Mutating an antibody Fv against a bacterial DUF433 domain-containing protein

Target, a bacterial DUF433 domain-containing protein: MSTERFQPTEHPHVDKILGASGIWQAVIKGTYVRVWALVGCHKRGMDEWEILRGFPTITAAQLCDALSYYNDHKDEIEAFIEKNERAYDGLLNEEQEVKT

Starting Fv, with heavy (HC) and light (LC) chains each numbered sequentially: VH: QVQLVQSGAEVRKPGASVKVSCKASGDSLYYYIISWVRQAPGQGLEWMGSIFIFVRTTAYAQKFQGRVTITADESTSTAYMELSSLRSEDTAIYYCARSTILSFQFVSWGKGTLVTVSS VL: DIQMTQSPSTLSASIGDRVTITCRASEGIRNYLAWYQQKPGKAPKLLIYKASKLQSGAPSRFSGSGSGTDFTLTISSLQPDDFATYYCQQSYTYPLTFGGGTKLEIK

The two are predicted to dock like this:
């Protein structure tokens, strides 16, 4: 029964999406790519080319705007990164590291 | 550690379709990239396609475009690969594997599903 | 499509030997190269990613090197458990492609 709704933000390449969970999330406009996922990759040291290759539906301009959105909305994006830490680690193979 | 549990062996006649499932145990597939790789008897590995579940995007090898469909059911943490218009040369073990966004290497593999296509 | 050429296709070696397997890409793939081990009747297992990074749980006797087009998998001291077929795989561009495999036989 979910209906996905989109709402623009002050960032031209970033919309908010309301999913079945009832929680708004920042995404790249015209896609389902979450801003927190892009920011997480960037914070873990992926360069622009690596990120764009991993998310083939977005452009460099969109990635830059996602990072800009993060700088304007740090608490929001950090909360999503923290909430999704396990899923995020799976995207980057962090689950396979041996603890020291 | 994510474990991928695949459906059992299948036998089909030429021209039929087959649908193989791949269930993630322990964790949701929502943030994963699931890839399908096949291996014909005595042959090497061949990538068929991948699904990026959380962005609802698929990529297919051109060789299989039009015959392969890769989907996922997020509520059951299960990915599917359907291959249509089967031929005898489609006889192979079909693996699902989890890929990473960083380098697209296949970090976890299912045990494989043997699909036999015989007249 | 990027073709991956492995050599040799079959290699016989003794326990304790240093073994080298090579993989050549038909065009530059930076370091987007992985190595897999596959034993008969089993799924492949990731050993090396990003050309040189050892996967968690893989034995330290395995190492990888190279960038661009020429890559090497090395086993520093061959063990009985290393009997298997080894595959390289590029992940630089679609379609993702594998080498033809190197069957390592222990003698």
């Amino acid at each position: 029964m979910s209906t996905e709704r989109f709402q623009p933000t002050e960032h031209p390449h970033v919309d908010k999406i309301l999913g079945a969970s009832g929680i708004w999330q920042a995404v790249i406009k015209g896609t389902y790519v979450r801003v927190w996922a892009l920011v997480g990759c960037h914070k873990r040291g992926m360069d622009e080319w690596e990120i764009l290759r991993g998310f083939p539906t977005i452009t460099a301009a969109q990635l830059c705007d996602a990072l800009s959105y993060y700088n304007d909305h740090k608490d929001e994006i950090e909360a999503f990164i923290e909430k999704n830490e396990r899923a995020y680690d799976g995207l980057l193979n962090e689950e396979q590291e041996v603890k020291t | 550690q994510v474990q991928l549990v695949q459906s059992g062996a299948e036998v089909r006649k030429p021209g039929a379709s087959v649908k193989v499932s791949c269930k993630a145990s322990g964790d949701s597939l929502y943030y994963y990239i699931i890839s399908w790789v096949r291996q014909a008897p005595g042959q090497g590995l061949e990538w068929m396609g991948s699904i990026f579940i959380f962005v609802r995007t698929t990529a297919y090898a051109q060789k299989f475009q039009g015959r392969v469909t890769i989907t996922a059911d997020e509520s059951t943490s299960t990915a599917y690969m359907e291959l249509s218009s089967l031929r005898s040369e489609d006889t192979a073990i079909y693996y699902c594997a989890r890929s990473t966004i960083l380098s697209f290497q296949f970090v976890s593999w299912g045990k494989g599903t043997l699909v036999t296509v015989s007249s | 499509d990027i073709q991956m050429t492995q050599s040799p296709s079959t290699l016989s070696a003794s326990i304790g030997d240093r073994v080298t397997i090579t993989c050549r890409a038909s065009e530059g793939i930076r370091n987007y190269l992985a190595w897999y081990q596959q034993k008969p009747g089993k799924a492949p297992k990731l050993l090396i990613y990003k050309a040189s990074k050892l996967q968690s749980g893989a034995p330290s006797r395995f190492s990888g090197s190279g960038s661009g087009t020429d890559f090497t998998l090395t086993i520093s001291s061959l063990q009985p458990d290393d009997f298997a077929t080894y595959y390289c795989q590029q992940s630089y561009t679609y379609p993702l492609t594998f080498g033809g495999g190197t069957k390592l036989e222990i003698k």

All structures and mutation effects here are inferred from computer predictions, not measured.

Step 1. Q: With valine in place of both HC Tyr31 and LC Arg30, is the variant predicted to be worth making for tighter binding? A: No, it probably binds worse. HC Tyr31, in CDR-H1, rests against target Ala87, while LC Arg30, in CDR-L1, pairs with target Asp47 and lies against Trp49. Valine is shorter than either and uncharged. The variant cannot be placed reliably, and neither mutation can be blamed alone.

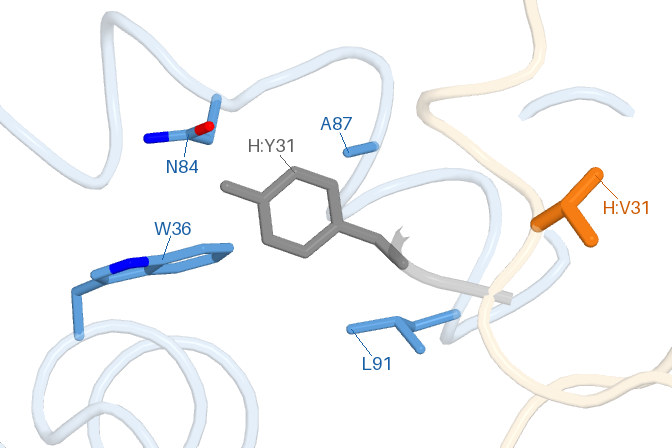
Valine in place of HC Tyr31, overlaid on the earlier pose near target Trp36, Ala87 and Leu91, with the old side chain gray, the new one orange and target residues blue. Dashes in these pictures mark polar contacts in a single prediction; the text follows the consensus of the predictions, so the two can differ.

Step 2. Q: Going by the predictions, would I regret ordering asparagine in place of LC Thr93? A: Not really; expected binding is about the same. Neither residue at this CDR-L3 position holds a steady contact with the target. The pose shifts, adding a hydrogen bond from HC Arg56 to target Tyr32 and packing of HC Thr100 against target Leu92, without a clear benefit. The starting sequence remains the working design.

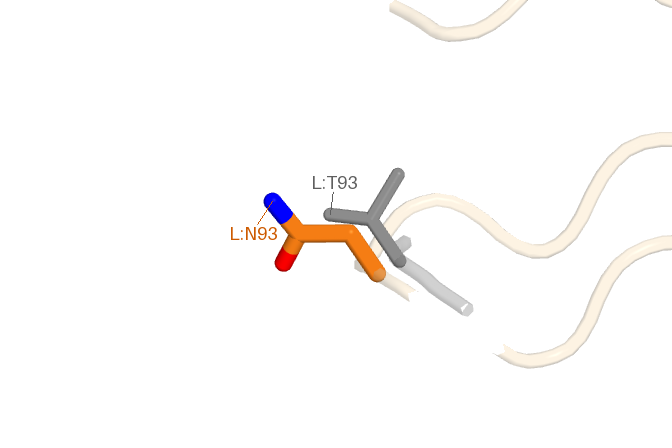
Asparagine in place of LC Thr93, with no target residue near enough to draw.

Step 3. Q: Do arginine in place of HC Phe52 and leucine in place of HC Arg56 together count as enhancing, reducing or neutral for predicted affinity? A: Reducing. In CDR-H2, HC Phe52 only grazes target Gly54, but HC Arg56 forms a salt bridge with target Glu4 and lies against target Tyr32. No dependable pose emerges for the variant. Leucine cannot make that salt bridge, though the new charge at HC position 52 may also contribute.

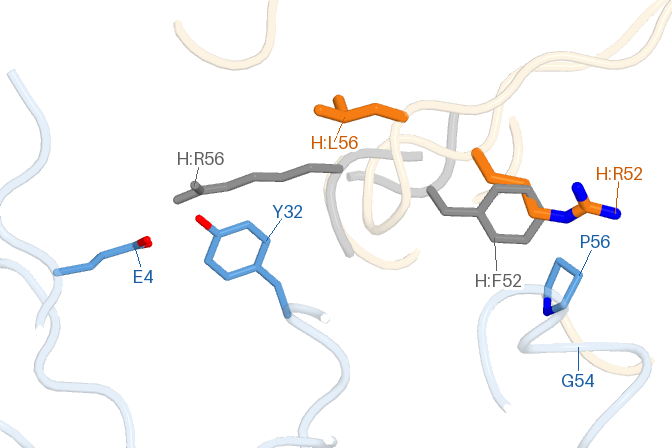
Arginine in place of HC Phe52 and leucine in place of HC Arg56, with target Glu4, Tyr32, Gly54 and Pro56.

Step 4. Q: With valine in place of HC Ile101 and isoleucine in place of HC Gln105, is the Fv predicted to bind more tightly than the working design? A: Yes, and both CDR-H3 mutations carry forward. HC Ile101 touches target Gly54, Phe55 and Leu91; the smaller valine keeps only Leu91. HC Gln105 has no steady partner, whereas isoleucine leans on target Glu94. The pose shifts, bringing HC Phe52 against target Phe55 and Leu91, and HC Phe54 against target Arg34. CDR-H2 may be seating better, but the credit belongs to the pair.

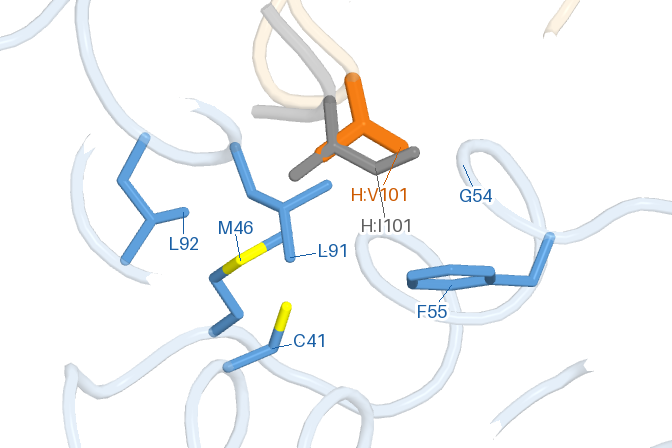
Valine in place of HC Ile101, with target Met46, Gly54, Phe55 and Leu91.

Step 5. Q: If I introduce tryptophan in place of HC Phe104, does predicted binding go down? A: Yes, it drops. The CDR-H3 phenylalanine covers target Arg53 and Gly54, while tryptophan touches only Arg53. As the pose shifts, HC Arg56 loses its hydrogen bond to target Tyr32, LC Arg30 its salt bridge to target Asp47, and LC Tyr32 its hydrogen bond to target Glu50. The larger ring seems to fit poorly enough to disturb both chains.

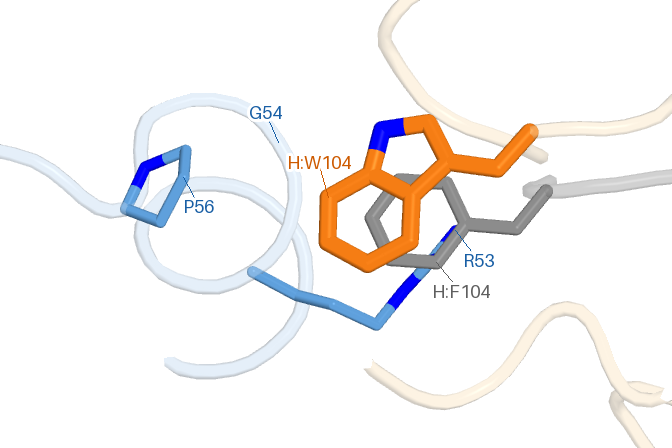
Tryptophan in place of HC Phe104, with target Arg53, Gly54 and Pro56.

Step 6. Q: Do the predictions justify synthesizing isoleucine in place of HC Val101 together with aspartate in place of LC Ser91? A: No, binding is expected to weaken. The restored isoleucine contacts target Phe55 instead of Leu91, and HC Phe52 loses its own contact with Phe55. In CDR-L3, aspartate keeps serine's backbone hydrogen bond with target Arg53 and adds a salt bridge to it. An attractive new charge pair thus does not guarantee a gain, though either mutation could cause the decline.

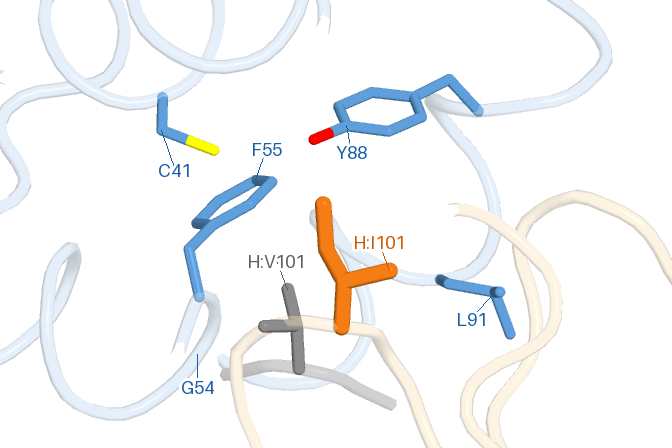
Isoleucine in place of HC Val101, with target Gly54, Phe55, Tyr88 and Leu91.

Step 7. Q: Would I regret ordering tyrosine in place of HC Phe104 with arginine in place of LC Tyr32, as far as modelled binding goes? A: Probably; it gets far worse. HC Phe104 lies on target Arg53 and Gly54. LC Tyr32, in CDR-L1, packs against target Trp49 and Arg53 and hydrogen-bonds to Glu50. The variant has no trustworthy placement. Putting a positive charge beside target Arg53 is a plausible cause, but the added hydroxyl at HC position 104 could matter too.

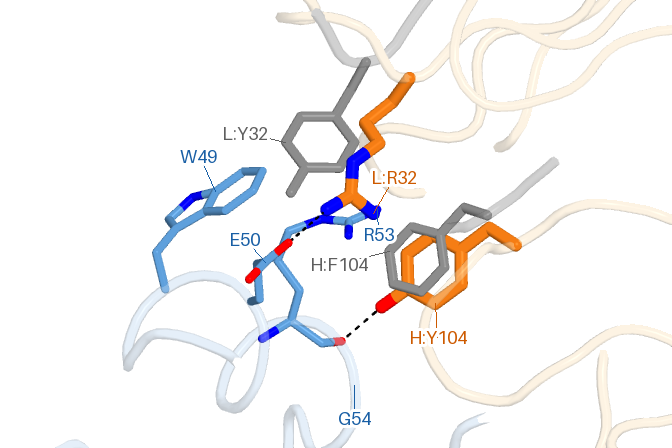
Arginine in place of LC Tyr32 and tyrosine in place of HC Phe104, with target Trp49, Glu50, Arg53 and Gly54.

Step 8. Q: How does valine in place of HC Leu102 classify for computed affinity: enhancing, reducing or neutral? A: Reducing. This CDR-H3 leucine reaches target Met46 and Leu92 and has a backbone hydrogen bond with Arg53. With valine the Fv adopts a different pose, in which the residue meets target Gly40 and makes backbone hydrogen bonds with Arg44 and Glu85. A short, branched side chain may lack the reach to hold the original arrangement.

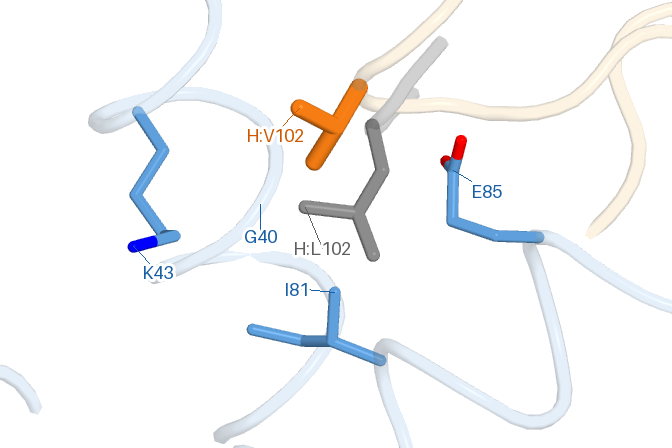
Valine in place of HC Leu102, with the old binder overlaid on the new pose near target Gly40, Lys43, Ile81 and Glu85.

Step 9. Q: Does tryptophan in place of LC Ser91 give tighter predicted binding than the working design? A: No, it is far weaker. The serine has a backbone hydrogen bond with target Arg53, and with tryptophan the complex becomes too uncertain to interpret. There is probably no room here for a large ring.

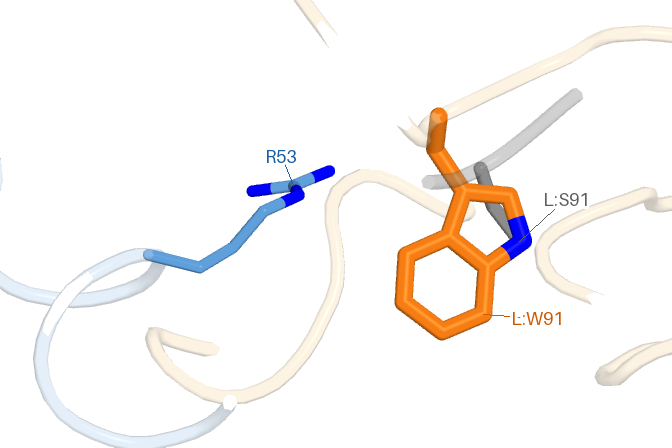
Tryptophan in place of LC Ser91, with target Arg53.

Step 10. Q: If I put leucine in place of HC Tyr32 and asparagine in place of HC Leu102, is binding expected to fall? A: Yes, sharply. HC Tyr32, in CDR-H1, just brushes target Gly90, whereas HC Leu102 engages target Met46, Leu92 and Arg53. The variant settles into no convincing pose. Short, polar asparagine would offer the methionine little hydrocarbon surface, but its effect is not separated from the loss of the tyrosine.

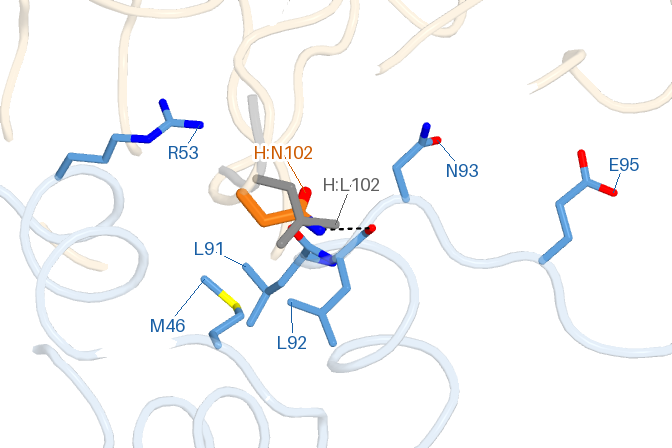
Asparagine in place of HC Leu102, with target Met46, Arg53, Leu91 and Leu92.

Step 11. Q: Is isoleucine in place of HC Phe54 worth synthesizing, judged by predicted binding? A: No, it probably binds less well. The CDR-H2 phenylalanine spreads across target Arg34, Trp36, Ala37 and Leu91, with a backbone hydrogen bond to Arg34. Isoleucine touches only target Phe55. HC Phe52 trades target Phe55 and Leu91 for Pro56, and HC Arg56 loses target Glu4. New contacts from HC Tyr30 and Tyr31 do not compensate, suggesting that this patch needs a broad ring more than hydrophobicity alone.

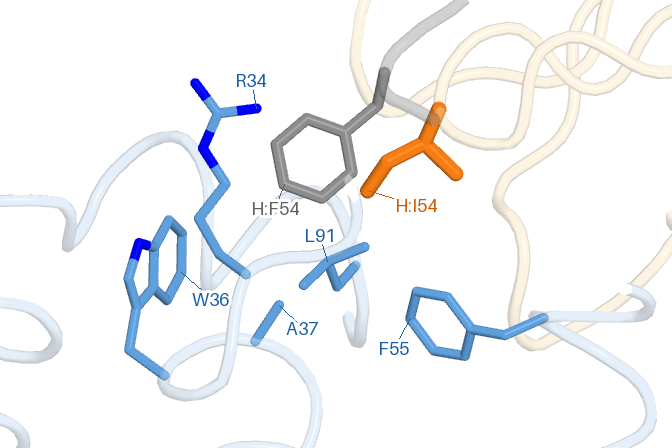
Isoleucine in place of HC Phe54, with target Arg34, Trp36, Ala37, Phe55 and Leu91.

Step 12. Q: Do the predictions suggest I would regret ordering asparagine in place of LC Ser91? A: Probably; modelled binding gets worse. The backbone hydrogen bond with target Arg53 survives, but the pose shifts, separating HC Phe52 from target Phe55 and HC Thr57 from target Thr57. Alongside the aspartate and tryptophan variants, this suggests that even modest extra bulk is awkward here.

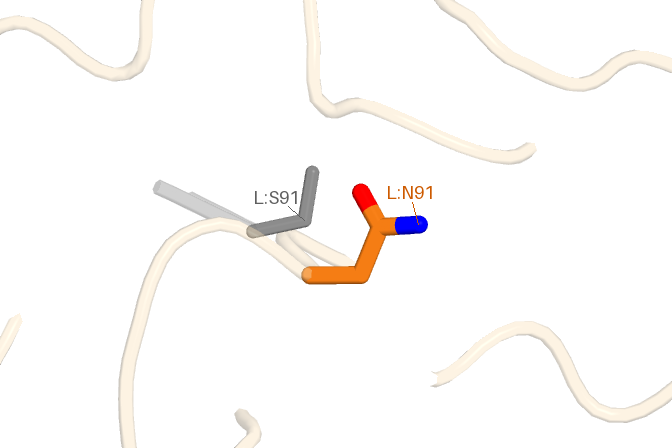
Asparagine in place of LC Ser91, with no target residue close enough to show.

Step 13. Q: Is glycine in place of HC Arg56 predicted to be affinity-enhancing, affinity-reducing or neutral? A: Affinity-reducing. The arginine pairs with target Glu4 and both packs against and hydrogen-bonds to target Tyr32. Glycine has no side chain for these jobs and may also loosen the loop. The Fv's position on the target becomes uncertain.

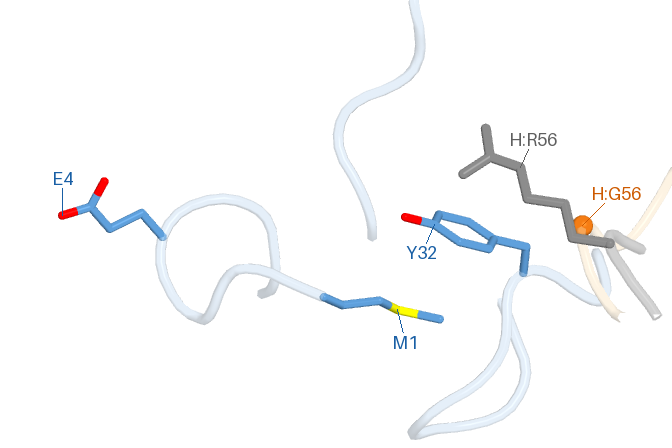
Glycine in place of HC Arg56, with target Met1, Glu4 and Tyr32.

Step 14. Q: Compared with the working design, is the variant with serine in place of HC Arg56 expected to hold the target more tightly? A: No, predicted binding is weaker. Serine makes only a glancing contact with target Tyr32, and the salt bridge to Glu4 is gone. Polarity alone evidently cannot replace arginine's length and charge.

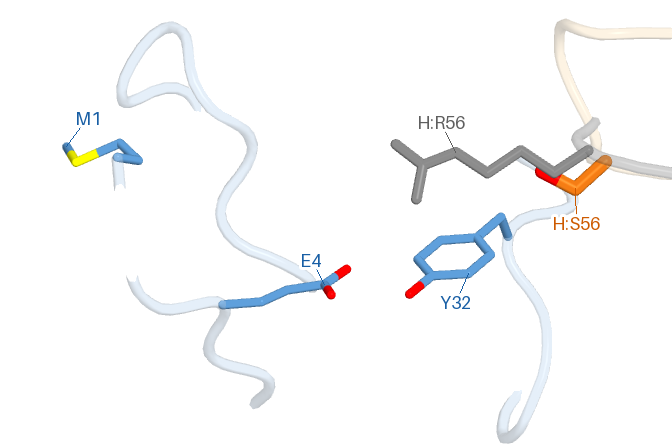
Serine in place of HC Arg56, with target Met1, Glu4 and Tyr32.

Step 15. Q: If I introduce lysine in place of HC Leu102, does computed binding go down? A: No, it goes up, and lysine joins the working design. It keeps leucine's contact with target Met46 and the backbone hydrogen bond with Arg53, and exchanges Leu92 for Glu50. Its long hydrocarbon stem may supply the reach that valine and asparagine lack, while its charge suits the acidic surroundings. HC Ile33 gains target Leu91, and HC Arg98 hydrogen-bonds to the backbone of target Gly90 and Asn93. In exchange, HC Tyr30 loses target Arg34, and HC Phe52 loses target Phe55 and Leu91.

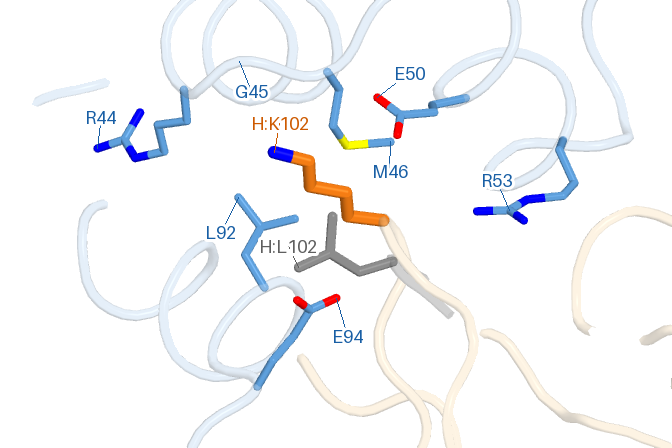
Lysine in place of HC Leu102, with target Met46, Glu50, Arg53, Leu92 and Glu94.

Step 16. Q: Is threonine in place of HC Val55 worth making if I want tighter predicted binding? A: Yes, the expected gain is large, and the mutation is kept. In CDR-H2, valine touches target Val33; threonine touches both Val33 and Phe55. HC Tyr30 regains its hydrogen bond to target Arg34, and HC Tyr31 settles against target Gly90 and Leu91. HC Ile33 and Phe54 lose target Leu91, and HC Lys102 loses target Glu50. Threonine has nearly valine's shape and no hydrogen bond to the target appears for it, so the contacts do not fully explain so large a gain.

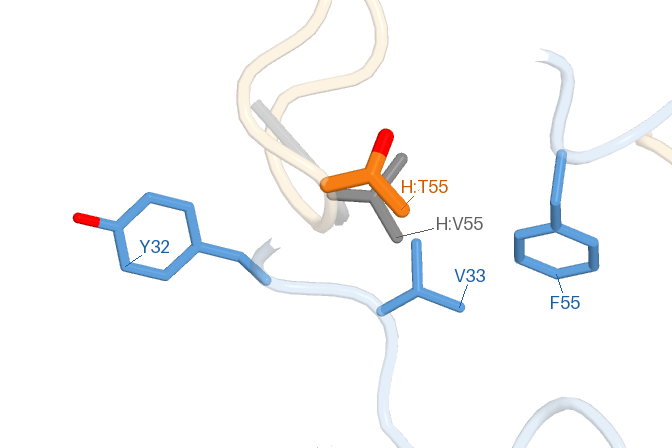
Threonine in place of HC Val55, with target Tyr32, Val33 and Phe55.

Step 17. Q: On predicted binding, would I regret ordering tyrosine in place of HC Arg56 with serine in place of LC Tyr32? A: Probably; it gets much worse. The new HC tyrosine still packs against target Tyr32 but lacks arginine's hydrogen bond to it and the salt bridge to Glu4. The LC serine scarcely reaches target Trp49 and Arg53 and loses the hydrogen bond to Glu50. LC Tyr94 gains target Pro56, but HC Tyr31 loses target Gly90 and Leu91, and HC Thr100 also loses Leu91. Both mutations remove contacts, so their shares are unknown.

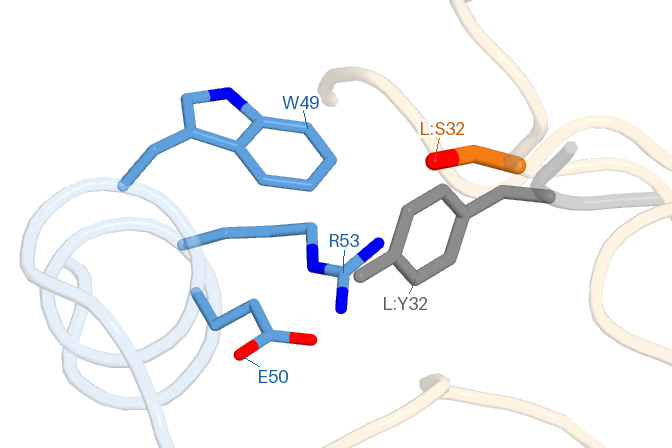
Serine in place of LC Tyr32, with target Trp49, Glu50 and Arg53.

The best design overall is the working design from step 16, with a confidently modelled interface and far better predicted binding than the start. Its mutations are all in the HC: threonine in place of Val55, valine in place of Ile101, lysine in place of Leu102 and isoleucine in place of Gln105.

Its sequence: VH: QVQLVQSGAEVRKPGASVKVSCKASGDSLYYYIISWVRQAPGQGLEWMGSIFIFTRTTAYAQKFQGRVTITADESTSTAYMELSSLRSEDTAIYYCARSTVKSFIFVSWGKGTLVTVSS VL: DIQMTQSPSTLSASIGDRVTITCRASEGIRNYLAWYQQKPGKAPKLLIYKASKLQSGAPSRFSGSGSGTDFTLTISSLQPDDFATYYCQQSYTYPLTFGGGTKLEIK

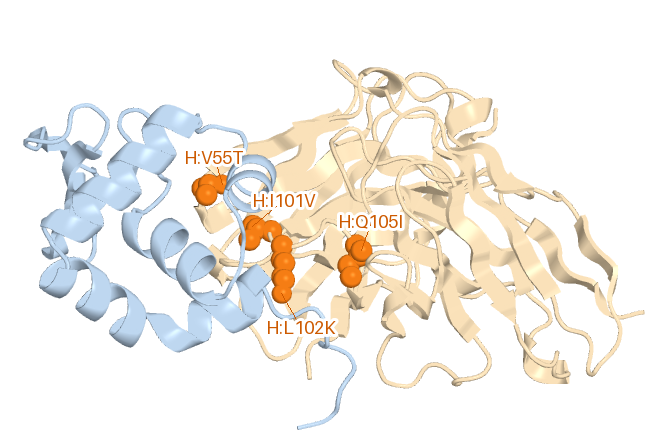
The whole final complex, with the target pale blue, the binder pale orange and side chains that differ from the start as orange spheres.

What does this target want from a binder? The predictions favor compact nonpolar packing around target Phe55 and Leu91, supplied by HC Val101 and Phe52, although valine's benefit is seen only together with HC Ile105. They favor a broad ring at HC position 54 across target Arg34, Trp36 and Ala37, threonine at HC position 55 beside target Val33 and Phe55, and arginine at HC position 56 for target Glu4 and Tyr32. HC position 102 does best with a long side chain against target Met46, with lysine ahead of leucine. Nearby, HC Thr100, Ser103 and Ile105 gather around target Glu94, and HC Arg98 bonds to the target's backbone.

Around target Trp49, Glu50 and Arg53, the predictions favor keeping phenylalanine at HC position 104 and a small serine at LC position 91. LC Tyr32 also looks worth keeping, though it is only ever changed alongside another residue. They argue against enlarging HC Phe104 or LC Ser91, shortening HC position 102, and giving up the ring of HC Phe54 or the long, charged side chain of HC Arg56.